# Fitting a nanobody to a DUF4258 domain-containing protein

Target sequence: MVAMKFKCTQYFQAVRTRPDRAMIEDDWILRTLQSPDHEVIQADGRIRRWKRIEEREGRYLRVILLPDGETVHNAFFDRRFKL

Starting nanobody: QVQLVESGGGSVQAGGSLRLSCAASGSTSNIIFTGWYRQAPGKQRELVAAIIKGGRLLYADFVKGRFTISRDNAKNTVYLQMNSLKPEDTAVYYCKANTTTSGWYVRLFDYWGQGTQVTVSS

The site on the target, a DUF4258 domain-containing protein, had two main parts. The nanobody's CDR3 ran along the target strand from Lys7 to Thr9 and reached the helix carrying Gln10 and Gln13. CDR1 and CDR2 covered the target's Leu66–Asp68 loop and the neighbouring stretch from Glu39 to Gly45. Numbering is sequential along each chain and follows no antibody scheme.

All structures and binding effects described here were computed, not measured. Each round was compared with the baseline, the best design up to that point.

## CDR3 along the target strand

Round 1 introduced Y105L, and predicted binding was stronger. In CDR3, Tyr105 had lain against target Cys8 and Gln13. The leucine kept Gln13 and exchanged Cys8 for Gln10, while binder Trp104 traded target Lys5 for Met4 and binder Val106 picked up target Lys7. A smaller side chain may have let the loop settle more comfortably beside the helix. This became the baseline.

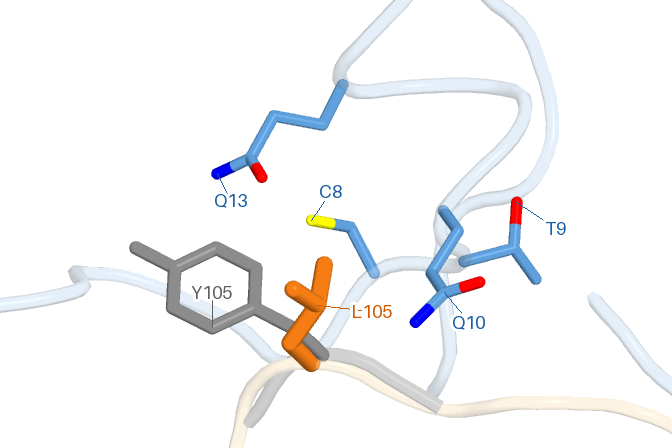
Y105L beside target Cys8, Thr9, Gln10 and Gln13, with the old side chain gray, the new one orange and target residues blue. Throughout, dashed lines are the polar contacts of just the one model drawn; the text follows the consensus of the predictions, so the two can differ.

In round 2, V106F was expected to reduce affinity sharply. Binder Val106 had made backbone hydrogen bonds with target Cys8 and Gln10 and rested against Lys7 and Thr71. With phenylalanine, the nanobody could not be placed reliably. Valine favors an extended backbone, and a bulky ring probably did not fit where the chains ran so close.

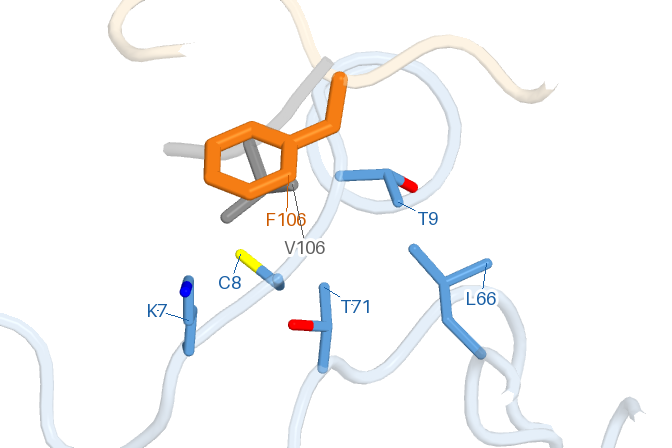
V106F with target Lys7, Cys8, Thr9, Leu66 and Thr71.

## CDR1, CDR2 and the CDR3 tryptophan

Round 3 combined I52V, L58Y and W104G, with a strongly negative predicted effect. In CDR2, Ile52 and Leu58 had shared target Ile41. Binder Trp104 had covered target Met4, Phe6 and Lys7 while its backbone bonded to Cys8. No dependable complex emerged. Replacing that broad ring with flexible glycine was a plausible cause, though it was not tested alone.

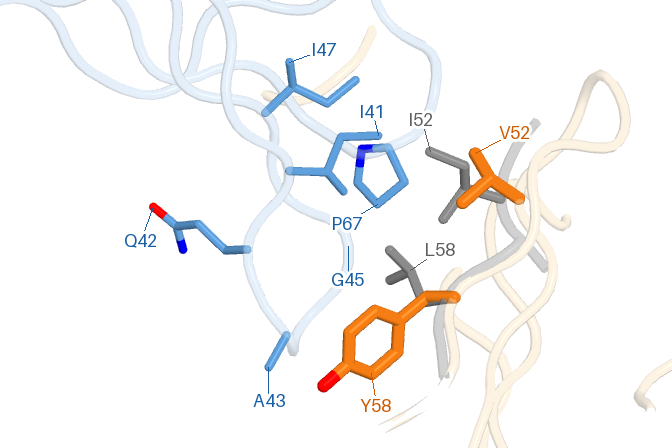
L58Y and I52V, laid onto the earlier design's pose, near target Ile41, Gln42, Ala43, Gly45, Ile47 and Pro67.

G54L, in round 4, left predicted binding about the same. Gly54 in CDR2 had no consistent partner, whereas leucine reached target Asp68 and Gly69. That polar stretch of loop perhaps offered little reward for a hydrophobic side chain, and the baseline stood.

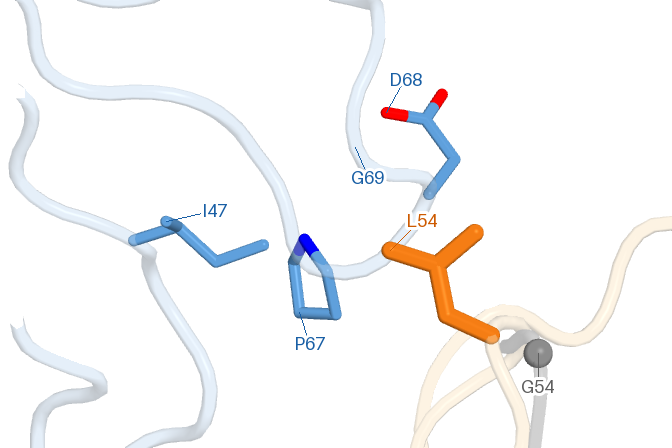
G54L with target Ile47, Pro67, Asp68 and Gly69.

Round 5 brought I32F, T100W and W104Q, and predicted binding was far weaker. Ile32 in CDR1 had sat across target Leu66, Pro67 and Asp68, and Thr100 in CDR3 had just grazed Leu66. The variant had no trustworthy placement. Crowding by the new rings or loss of the binder's Trp104 surface could each have been responsible.

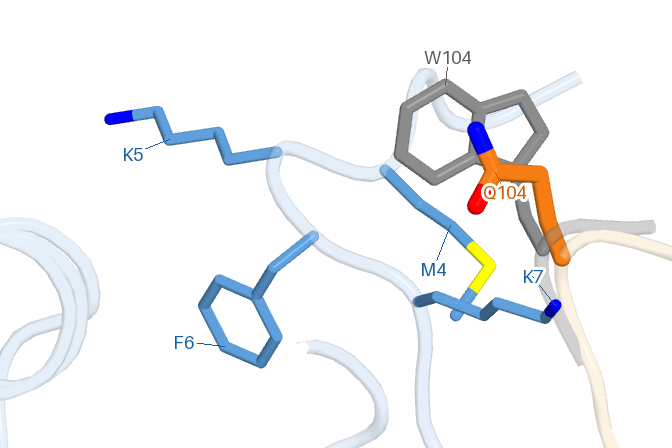
W104Q beside target Met4, Lys5, Phe6 and Lys7.

For I52T in round 6, the predicted effect was neutral. Binder Ile52 had bridged target Ile41 and Pro67, and the smaller, more polar threonine kept only Pro67. Binder Val106 also shifted from target Lys7 and Thr71 to Thr9. Reaching Ile41 from position 52 therefore seemed dispensable, but the baseline was unchanged.

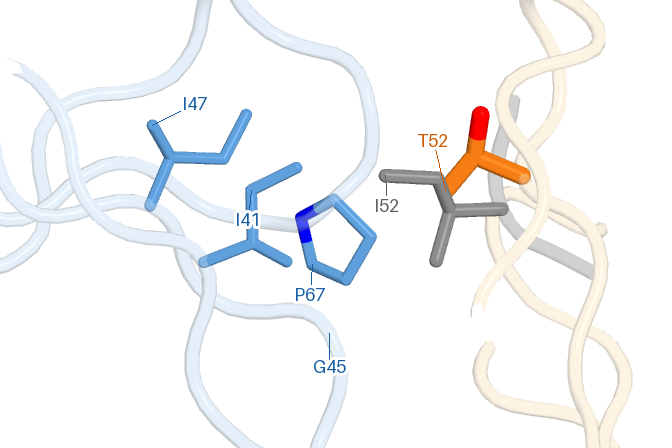
I52T with target Ile41, Gly45, Ile47 and Pro67.

Round 7 joined F33L, I52T and G54L, a combination expected to enhance affinity. Phe33 in CDR1 had touched target Asp44, Gly45 and Pro67. Now binder Leu33 and Thr52 each held only Pro67, and Leu54 met target Asp68. Elsewhere, framework Leu47 released target Ala43, binder Leu58 drew back from target Ile41, and binder Val106 swapped target Lys7 for Thr9.

Because both CDR2 mutations had been neutral singly, the gain may have come from F33L or from the three acting together. All three entered the baseline, despite the lost contacts.

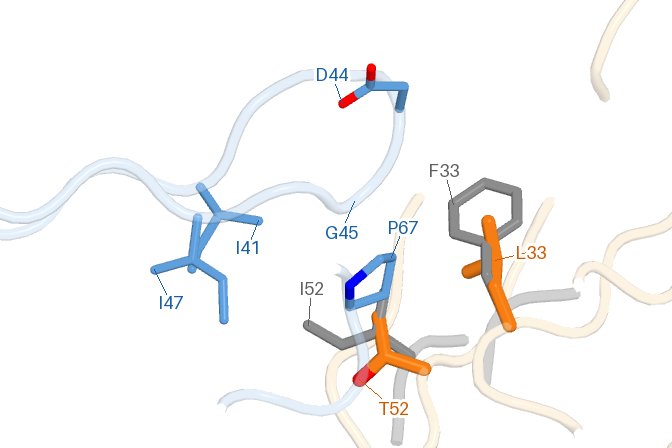
F33L and I52T near target Ile41, Asp44, Gly45, Ile47 and Pro67.

## CDR3 between target Thr9 and Leu66

With V106H in round 8, predicted binding was much weaker. Binder Val106 had leaned on target Thr9 while bonding to the backbone of Cys8 and Gln10, and histidine left no convincing bound arrangement. Since a polar ring and a nonpolar ring had fared alike, size or shape seemed the likelier problem.

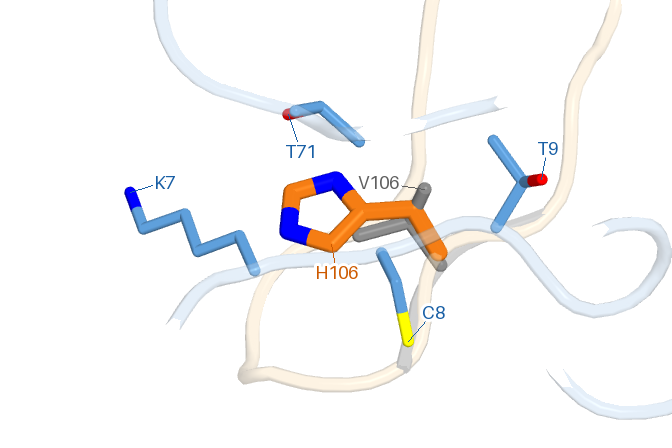
V106H with target Lys7, Cys8, Thr9 and Thr71.

Round 9 tested N98E, and the predicted effect was positive. Neither asparagine nor glutamate at this CDR3 position engaged the target steadily, although binder Leu108 regained a contact with target Leu66 seen in the starting design. An indirect effect on loop shape was possible, but the contacts did not explain the gain. Glu98 was carried forward.

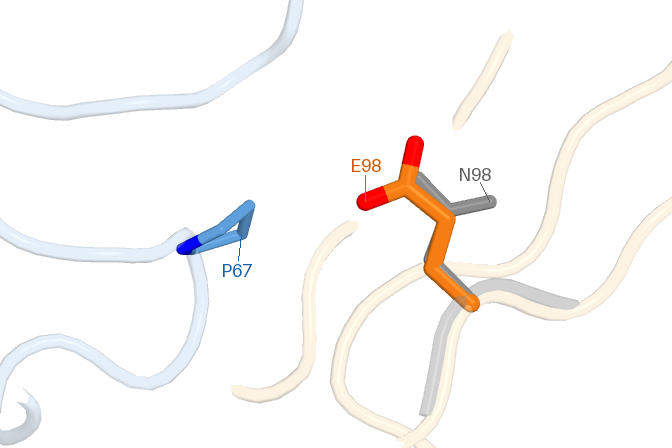
N98E with target Pro67.

L108F, in round 10, was expected to reduce affinity greatly. Binder Leu108 had rested on target Leu66, and phenylalanine kept that partner while adding Thr9 and His73. The ring touched more of the target, but may have wedged into a space better suited to leucine.

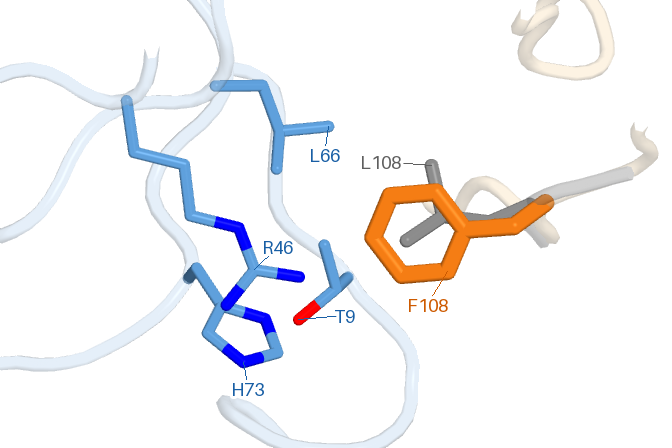
L108F among target Thr9, Arg46, Leu66 and His73.

Round 11 combined L33S, K53N and L108M, and predicted binding was weaker. Binder Ser33 and Asn53 kept target Pro67 and Asp68, respectively, and binder Leu58 gained target Gly45. Like phenylalanine before it, Met108 spread from target Leu66 to Thr9 and His73. This again hinted at crowding, though removing a positive lysine beside an aspartate could also have mattered.

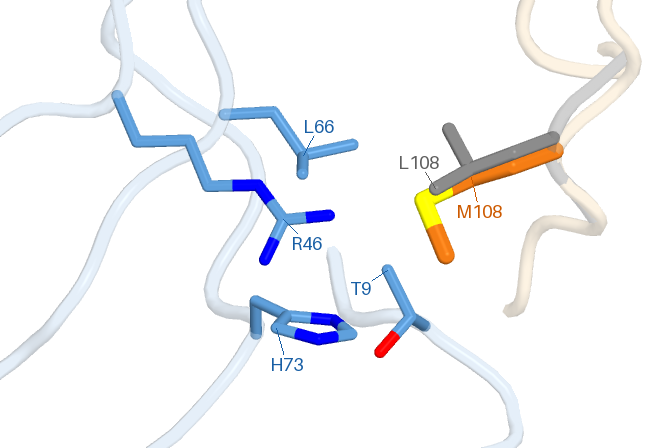
L108M among target Thr9, Arg46, Leu66 and His73.

## Around the target's Glu39–Gly45 stretch

In round 12, the predicted effect of T52Y, L58M and R107Y was strongly negative. Binder Thr52 had contacted target Pro67, Leu58 had skimmed the target from Ile41 to Gly45, and Arg107 in CDR3 had lain against target Gln10. The new complex was too uncertain to interpret. Tyrosine may have been too large at position 52, but the mutations could not be separated.

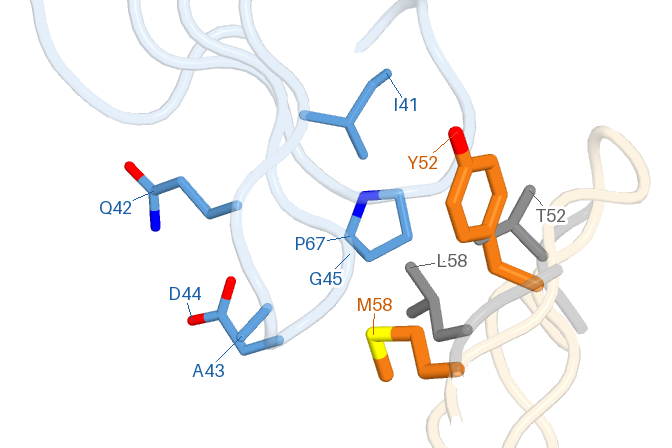
T52Y and L58M beside target Ile41 through Gly45 and Pro67.

Round 13 tried R56M, with essentially no change in predicted affinity. Arg56 in CDR2 had formed a salt bridge with target Glu39 and lain along Ile41, and methionine retained only the latter. The salt bridge apparently added little, as is common when water competes for the charges. The baseline kept arginine.

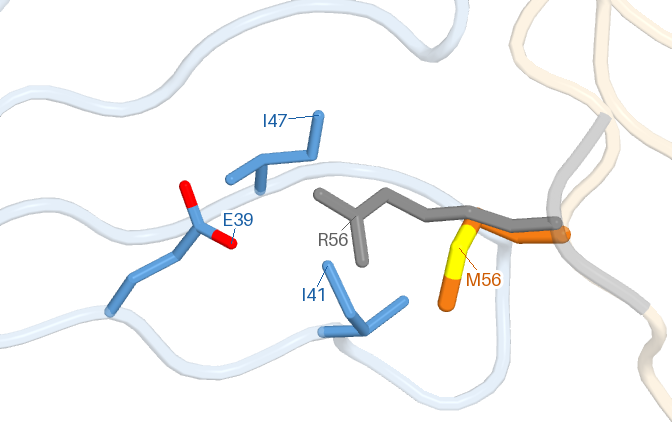
R56M with target Glu39, Ile41 and Ile47.

L33T, L58R and R107Y, in round 14, were expected to reduce affinity substantially. Binder Thr33 scarcely reached target Pro67, Arg58 only brushed target Ala43 and Asp44, and Leu108 lost target Leu66. Binder Tyr107 still met target Gln10. Looser hydrophobic packing offered one explanation, although R107Y, shared with round 12, also remained a suspect.

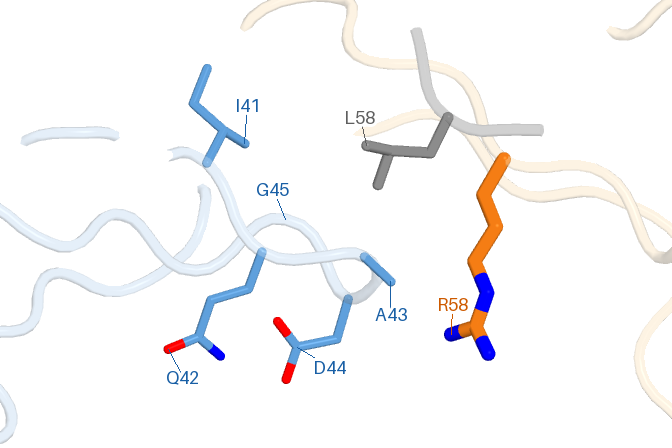
L58R beside target Ile41 through Gly45.

After L33N in round 15, predicted binding was about level with the baseline. The asparagine stayed on target Pro67 and added a hydrogen bond to the backbone of Asp44. That bond may only have repaid the cost of stripping water from the amide, and leucine was retained.

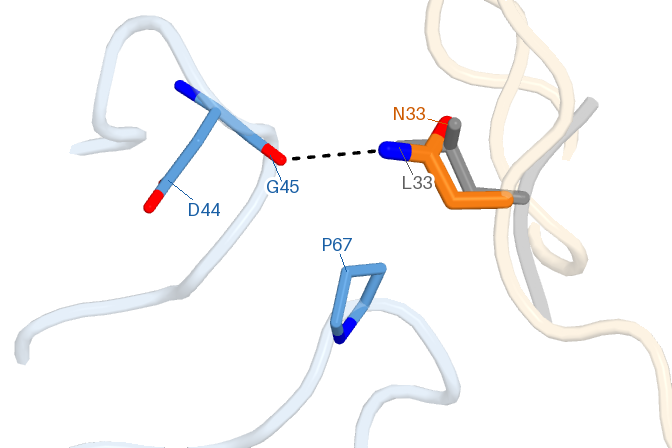
L33N with target Asp44, Gly45 and Pro67.

Round 16 introduced R56F, T100S and G103S, and predicted binding was far weaker. Binder Phe56 kept target Ile41 without the Glu39 salt bridge. The faint contact at binder position 100 moved from target Leu66 to Asp68, and position 103 still just grazed target Lys7. Binder Val106 shifted from target Thr9 to Lys7 and Thr71. Given round 13, losing the salt bridge seemed an insufficient explanation, so the rigid ring or a reshaped CDR3 may have contributed.

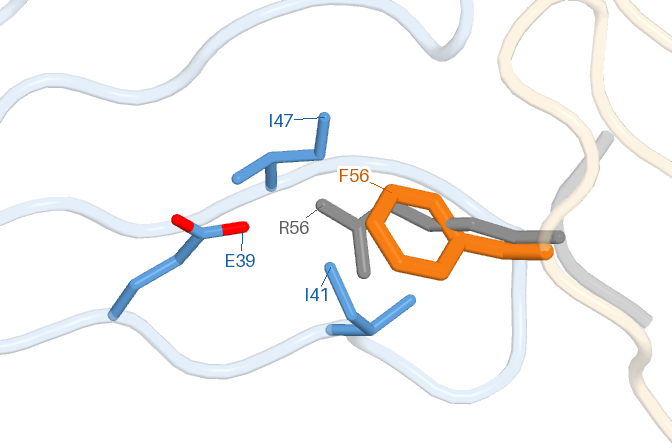
R56F with target Glu39, Ile41 and Ile47.

## The whole interface

The best design was the baseline from round 9, carrying F33L, I52T, G54L, N98E and Y105L. Its predicted binding was far stronger than that of the starting nanobody, and its interface was modelled with confidence.

Final nanobody: QVQLVESGGGSVQAGGSLRLSCAASGSTSNIILTGWYRQAPGKQRELVAAITKLGRLLYADFVKGRFTISRDNAKNTVYLQMNSLKPEDTAVYYCKAETTTSGWLVRLFDYWGQGTQVTVSS

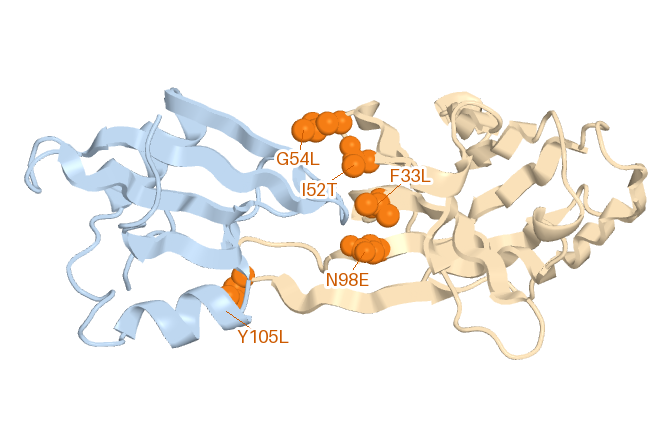
The final complex, with the target pale blue, the binder pale orange and side chains that differ from the start as orange spheres.

The predictions favored a CDR3 paired with the target backbone at Cys8 and Gln10, with compact valine at binder position 106, leucine at 105 beside the helix and leucine at 108 on target Leu66. They also favored glutamate at 98, for unclear reasons. Binder Trp104 and Arg107 looked worth keeping, although they were only replaced alongside other mutations.

Over the target's Pro67 loop, the predictions favored retaining binder Ile32 and Lys53, again on combined evidence, with Leu33, Thr52 and Leu54 as a set. There was some freedom here, since position 33 accepted asparagine and nearby position 56 accepted methionine. The clearest thing to avoid was an aromatic ring at binder position 106 or 108, where modest, branched aliphatic side chains gave much stronger predicted binding.